Researcher: The target is a bacterial thioredoxin-dependent peroxiredoxin: MPIPQTGAPAPDFHLQDQDGHDVSLSRLRGRHVVLYFYPKDNTPGCTQEACDFRDEHSALTAAGAVVLGVSPDGAASHQKFAAKFSLPFPLLVDTGHQVCDAYGVWGEKSLYGRKFQGVTRATFLIDPEGRVARVWPKVKVAGHVQEVLQALRGEPEPEAAPAPARKKAAAKKSPASRR

The starting design is a 94-residue minibinder: MKYKLTKEEKEVLEEFYNFIQKNKKELRKIFGGKGKSSSEVSKEMDRLLYKVFSKEEAEDFILRFHDFLDQRLGSDNLQRGIYIKFFEEYLEEQ

Folding the sequences together gives this model.
């Protein structure tokens, strides 16, 4: 499955959160959606990522976004994960990995010779019209939520136009390139 | 390299170390066989894991350790076996 490209309609979904509430992308028009996919509840990376989104949740909400996490774990697992770390946003139950497939993030992994199917950690920023505004197709958790928040606030990051205003690259190269 | 690990990361690393130490002989047989296909290695790993864990516990263990290594070392370094050096350095710092 190809990863949705910037400017394309984000694949619609209808999933339940950890408490059985229905969440549909099509019912979230008018708001930005931060849709992040993670491999499994309670892994160290997934815990840090969820806690980072929690710690910035007020800022993300104030900037007009709904934050949604998605993994193939069941509702009971999500409920425990959310309770343990006081996560204030929905964790969507994709046990059939259909939504993960639709977003191109379900695939084969390998560790120590063992092959298994899993989720590539990825984040999609979806605009109020339901189009993909930005894709992080393989997330490193460190610094990621700050990048999402900056993208959400940052008018210099519309997919149509880069931010041309200043010579930041030249200035940064001058002092940073010498030791 | 410094290895400032979270509590969760330390638990995963120690669990993996204990799994390796407790199962050294079987792991040597699994990875020491010449001519084994990746499918054969995978099946033998499944059998070992299911001897130690329930199926659900084995899947959880593998996903947690893969996520740890992928975040700390990156996919290229996983393929190169760099995690062995990272693990040895962690033990030296204990």
């Amino acid at each position: 499955m190809p990863i949705p490209q910037t400017g394309a309609p984000a694949p619609d979904f209808h999933l339940q959160d950890q408490d059985g509430h229905d969440v549909s992308l099509s019912r979230l028009r008018g708001r930005h959606v931060v849709l992040y996919f993670y491999p499994k509840d309670n892994t160290p990376g997934c815990t840090q990522e969820a806690c980072d989104f929690r710690d910035e949740h007020s800022a993300l909400t104030a900037a007009g976004a709904v934050v949604l996490g998605v993994s193939p774990d069941g509702a009971a697992s999500h409920q425990k994960f959310a309770a343990k770390f006081s996560l204030p946003f929905p964790l969507l139950v994709d046990t059939g990995h259909q939504v993960c497939d639709a977003y191109g993030v379900w695939g084969e992994k390998s560790l120590y010779g063992r092959k298994f199917q899993g989720v590539t950690r990825a984040t999609f920023l979806i605009d109020p019209e339901g189009r993909v505004a930005r894709v992080w197709p393989k997330v490193k958790v460190a610094g990621h939520v700050q990048e999402v928040l900056q993208a959400l606030r940052g008018e210099p990051e519309p997919e149509a136009a880069p931010a041309p205003a200043r010579k930041k690259a030249a200035a940064k190269k001058s002092p940073a390139s010498r030791r | 390299m410094k290895y400032k690990l979270t509590k969760e990361e330390k638990e995963v690393l120690e669990e993996f170390y204990n799994f390796i130490q407790k199962n050294k002989k079987e792991l040597r047989k699994i990875f020491g066989g010449k001519g084994k296909s990746s499918s054969e290695v995978s099946k033998e790993m499944d059998r070992l894991l299911y001897k130690v864990f329930s199926k659900e516990e084995a899947e959880d263990f593998i996903l947690r350790f893969h996520d740890f290594l992928d975040q700390r070392l990156g996919s290229d370094n996983l393929q190169r076996g760099i995690y062995i050096k990272f693990f040895e350095e962690y033990l030296e710092e204990q």

Where do they meet?

Modeller: The binder's third helix lies against target Lys40, Thr43 to Cys46, Arg121 and Lys138 to Val141. Several binder helices also surround the target's Lys109 to Phe116 hairpin, two strands with Tyr112 in the turn. All structures and binding outcomes here are computed, not measured.

Researcher: Each step alters the parent sequence, meaning the best binder so far. Would p.Gln71Ile bind better or worse?

Modeller: Worse, by prediction. Binder Gln71, in helix 3, hydrogen-bonds to the backbone of target Val139 and Val141. Isoleucine's side chain cannot, which may explain the decline, though the variant has no reliable placement.

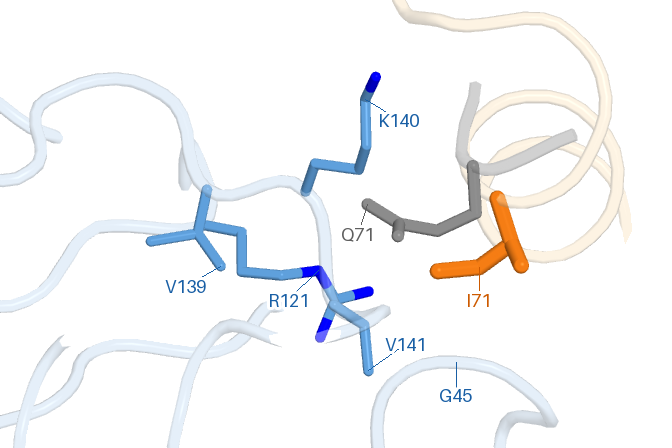
The p.Gln71Ile site, with the old side chain gray, the new one orange, and target residues including Val139 and Val141 blue. Only one of the repeated predictions is pictured each time, with dashes for its possible hydrogen bonds; only those that persist from model to model count as bonds in the text.

Researcher: Claim: p.Asp46Asn/p.Asp67Tyr is a better binder. Agree or disagree?

Modeller: Disagree; it is predicted to bind far worse. Binder Asp46, in helix 2, forms a salt bridge with target Arg114. Binder Asp67, in helix 3, pairs with target Arg121 and hydrogen-bonds to Thr43 and the Gly45 and Cys46 backbone. Removing both charges probably hurts, but the new contacts are uncertain and neither substitution can be blamed alone.

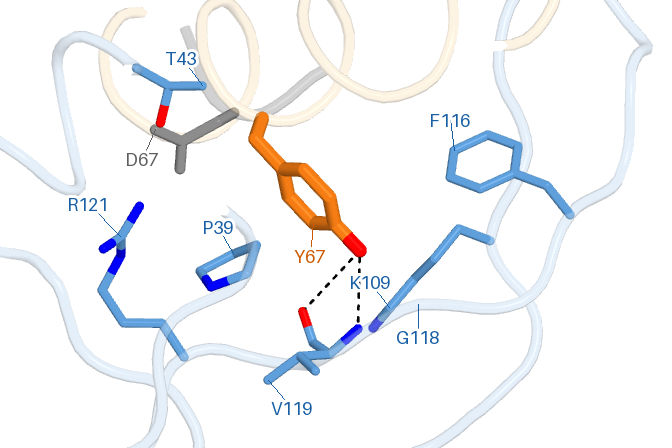
The p.Asp67Tyr site with target Thr43, Phe116 and Arg121.

Researcher: Should I expect p.Leu49Asp to boost binding?

Modeller: No, expect a steep decline. Binder Leu49, in helix 2, rests against target Arg114. Aspartate might seem a natural partner, yet no dependable complex emerges. Perhaps this position needs a nonpolar side chain against arginine's hydrocarbon stem.

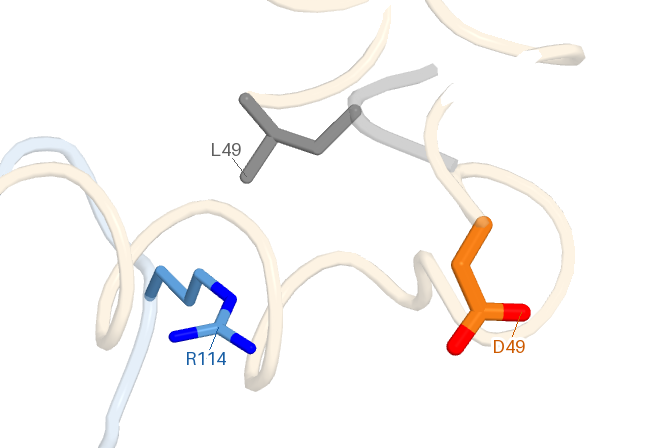
The p.Leu49Asp variant overlaid on the parent's pose, with target Arg114.

Researcher: Assess whether p.Leu63Asn/p.His66Ile gains or loses affinity.

Modeller: It is predicted to lose a great deal. In helix 3, binder Leu63 touches target Lys40 and Phe116, while binder His66 meets target Lys109, Leu111 and Phe116. A polar amide and a branched side chain may fit that patch poorly, but their effects are inseparable and the variant's placement is unresolved.

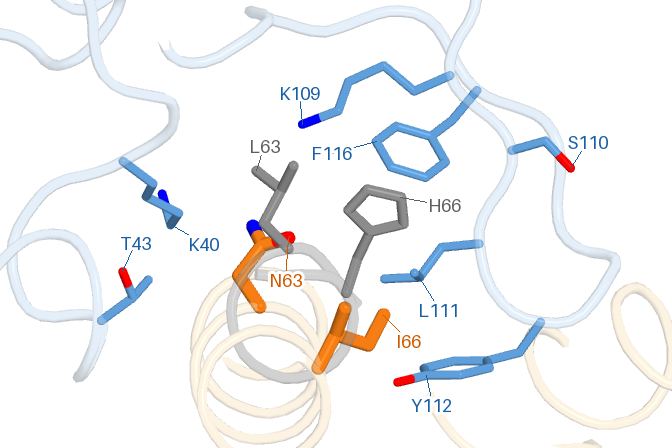
The p.Leu63Asn/p.His66Ile sites with target Lys40, Lys109, Leu111 and Phe116.

Researcher: Would p.His66Tyr alone bind better or worse?

Modeller: Neither; predicted binding is about the same, so His66 stays. Tyrosine keeps the contacts with target Lys109, Leu111 and Phe116, suggesting that either flat ring suits this surface.

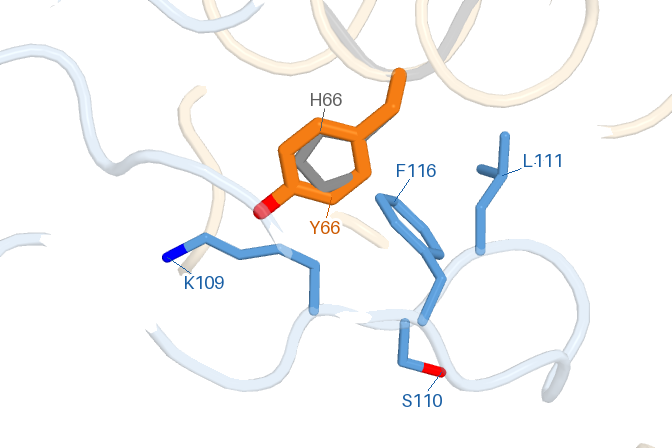
The p.His66Tyr site with target Lys109, Leu111 and Phe116.

Researcher: Claim: p.Tyr83Val improves on the parent sequence. Agree?

Modeller: Agree, it is modelled to bind better and is carried forward. Both side chains touch target Tyr112 from helix 4. Elsewhere, binder Asp76 gains salt bridges to target Lys109 and Lys138 and a backbone hydrogen bond with Ser110. Binder Glu8 and Ser75 release target Pro44 and Lys138, respectively. The smaller valine may let the neighbouring loop settle against the hairpin.

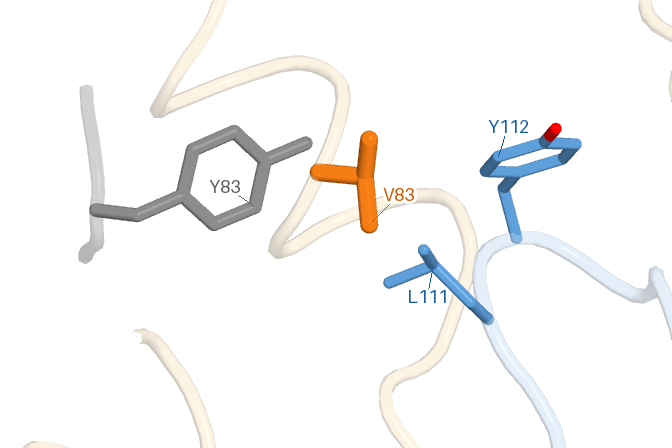
The p.Tyr83Val site with target Leu111 and Tyr112, the old binder overlaid on the new pose.

Researcher: Should I expect a boost from p.Arg64Lys/p.Gln79Gly?

Modeller: Yes, a boost is predicted, and both join the parent sequence. Binder Lys64, in helix 3, keeps arginine's charge and its contact with target Thr43, and also reaches Asn42. Binder loop position 79 only grazes target Tyr112 before and after. Glycine might ease the loop's turn, but neither substitution is tested alone.

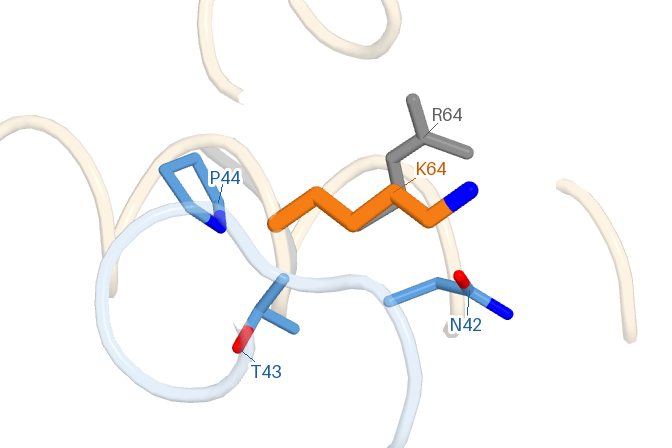
The p.Arg64Lys site with target Asn42, Thr43 and Pro44.

Researcher: Is p.Phe31Lys likely to gain or lose affinity?

Modeller: A loss is predicted. Binder Phe31, in helix 1, lies against target Tyr112, whereas lysine finds no lasting partner. Binder Tyr50 also loses its hydrogen bond to target Arg114. New contacts, including binder Leu27 with target Tyr112, apparently cannot replace the aromatic pairing.

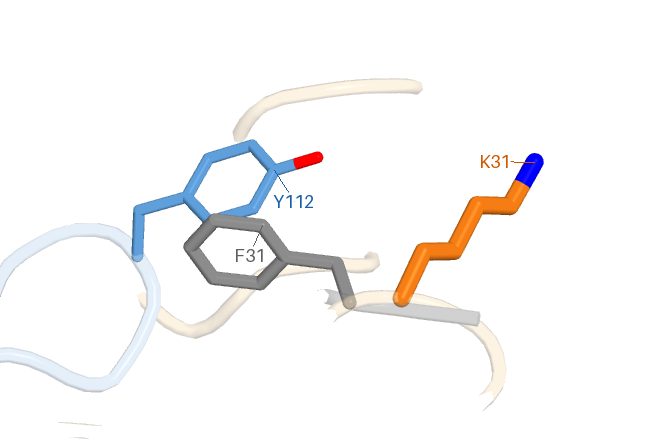
The p.Phe31Lys site with target Tyr112, the old binder overlaid on the new pose.

Researcher: Would p.Met45Arg bind better or worse?

Modeller: Far worse, in the prediction. Binder Met45, in helix 2, sits against target Tyr112. The variant cannot be placed with confidence, but a positive charge in this nonpolar spot, near target Arg114, is plausibly unfavourable.

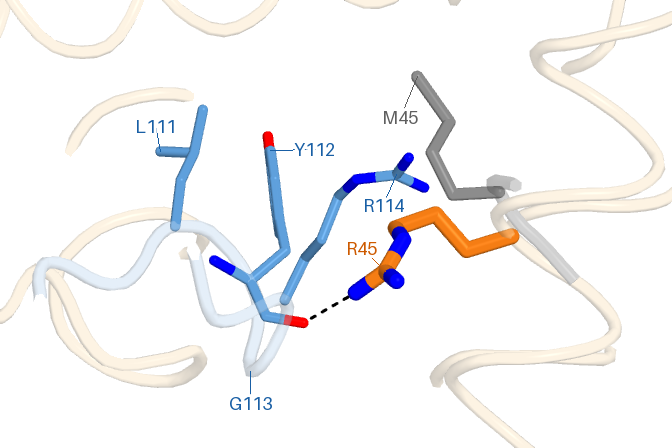
The p.Met45Arg site with target Leu111, Tyr112 and Arg114.

Researcher: Claim: p.Ser39Glu is a better binder. Agree or disagree?

Modeller: Agree; predicted binding is far better, and it becomes the parent sequence. Binder Ser39, in helix 2, has no consistent target contact. The longer, negative glutamate lies along target Lys115 and forms a salt bridge with it, a likely source of the gain. Binder Phe16 also gains target Leu111 and Tyr112, although binder Met45 leaves that tyrosine.

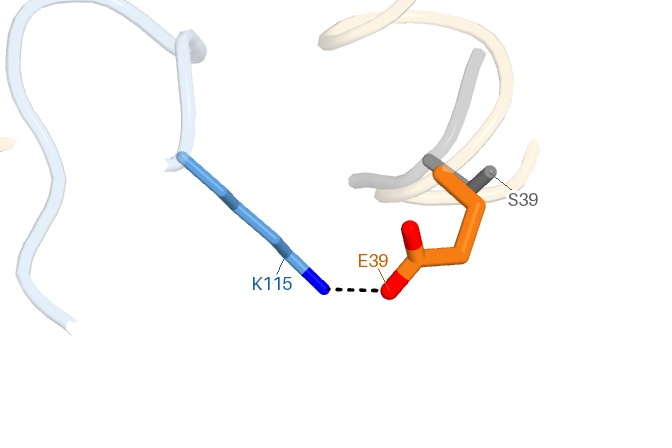
The p.Ser39Glu site with target Lys115, the old binder overlaid on the new pose.

Researcher: Should I expect p.Ile62Glu/p.Asn77Tyr to boost binding?

Modeller: No, expect a large decline. Binder Ile62, in helix 3, nestles among target Leu111, Arg114 and Phe116. Glutamate instead hydrogen-bonds to target Tyr112 and pairs with Arg114. In the binder's loop, Tyr77 loses asparagine's hydrogen bond to target Ser110, and the whole binder shifts. The new polar bonds seem poor compensation, though either substitution could be responsible.

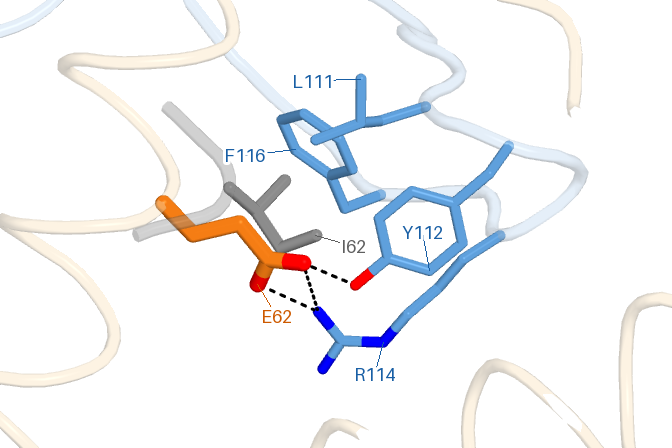
The p.Ile62Glu site with target Leu111, Tyr112, Arg114 and Phe116.

Researcher: Assess whether p.Arg72Glu gains or loses affinity.

Modeller: A large loss is expected. Binder Arg72, in helix 3, has no stable target partner, and glutamate merely brushes target Lys140, so local contacts do not explain it. The binder shifts, and its Phe16 leaves target Leu111 and Tyr112.

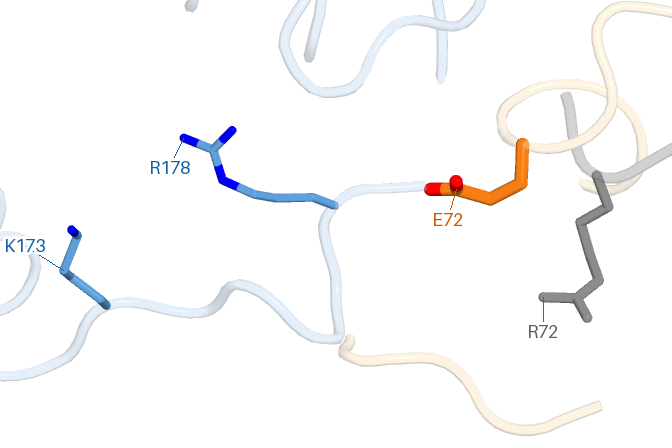
The p.Arg72Glu site with target Lys173 and Arg178.

Researcher: Would p.Glu59Tyr bind better or worse?

Modeller: Far worse, as modelled. Binder Glu59, in helix 3, makes no persistent target contact, while tyrosine reaches target Phe116 and hydrogen-bonds to the Gln117 backbone. However, binder Leu63 loses target Phe116, and binder Glu39 no longer lies along target Lys115. The ring may displace more useful packing.

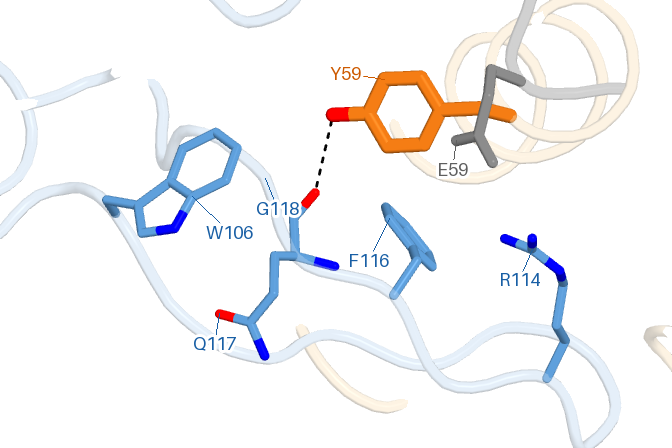
The p.Glu59Tyr site with target Phe116 and Gln117.

Researcher: Claim: p.Leu78Ile improves on the parent sequence. Agree?

Modeller: Disagree; computed binding is far worse. This binder loop position keeps its backbone hydrogen bonds to target Ser110 and Tyr112, and isoleucine adds contact with Leu111. Yet binder Phe16 and Ile20 lose their hold on the hairpin. Branching closer to the backbone may disturb the surrounding fit.

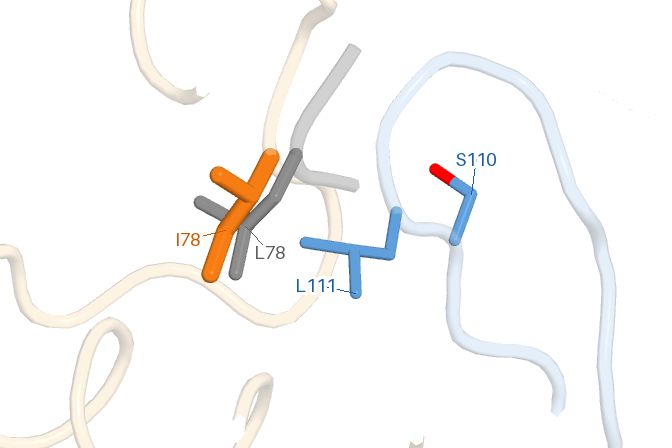
The p.Leu78Ile site with target Ser110 and Leu111.

Researcher: Should I expect a boost from p.Ser42Tyr?

Modeller: No, expect a sharp drop. Binder Ser42, in helix 2, hydrogen-bonds to the backbone of target Lys115. Tyrosine trades that bond for contact with target Tyr112, Gly113 and Arg114, while binder Phe16 loses the hairpin. A small polar side chain seems to fit better.

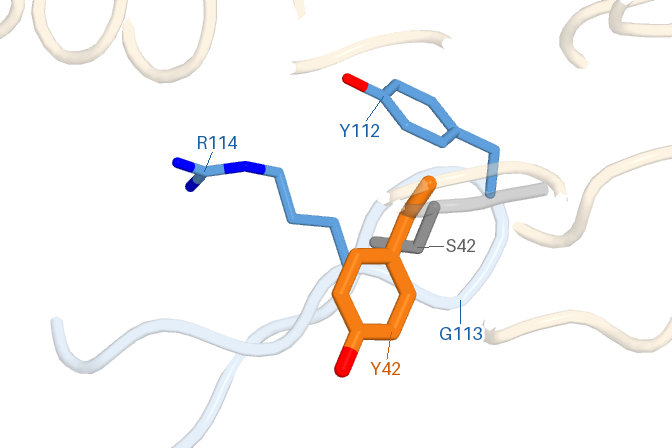
The p.Ser42Tyr site with target Tyr112, Gly113 and Arg114, the old binder overlaid on the new pose.

Researcher: Which design ranks highest overall?

Modeller: The one carrying p.Ser39Glu/p.Arg64Lys/p.Gln79Gly/p.Tyr83Val, which has a confidently modelled interface and is predicted to bind far better than the start: MKYKLTKEEKEVLEEFYNFIQKNKKELRKIFGGKGKSSEEVSKEMDRLLYKVFSKEEAEDFILKFHDFLDQRLGSDNLGRGIVIKFFEEYLEEQ

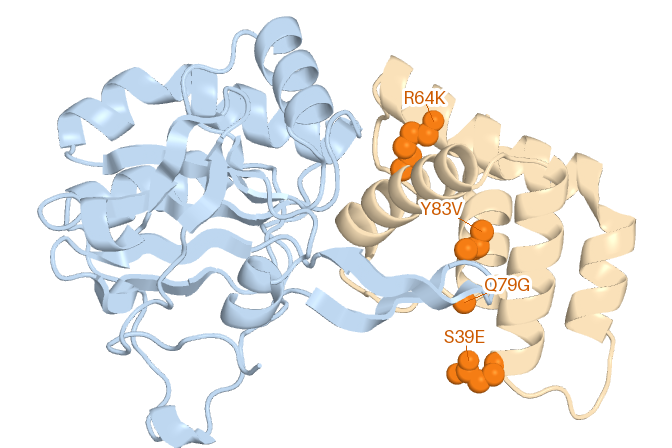
The final complex, with the target pale blue, the binder pale orange and the substituted side chains as orange spheres.

Researcher: What does this target want from a binder?

Modeller: The predictions favor nonpolar cover for target Leu111, Tyr112 and Phe116, supplied by binder Phe16, Ile20, Phe31, Ile62 and Leu63, with histidine or tyrosine at 66 and compact valine at 83. Around that patch they favor acids: binder Glu39, Asp46, Asp67 and Asp76 pair with target Lys115, Arg114, Arg121 and Lys109, respectively. Binder Ser42, Gln71 and the Leu78 backbone add hydrogen bonds to the target's main chain, and binder Lys64 and Gly79 are favored as a pair.

They disfavor charges at binder positions 31, 45 and 49, bulky tyrosine at 42 or 59, isoleucine at 78 and charge reversal at 72. Added contacts appear to help most when they preserve the binder's close fit around the hairpin.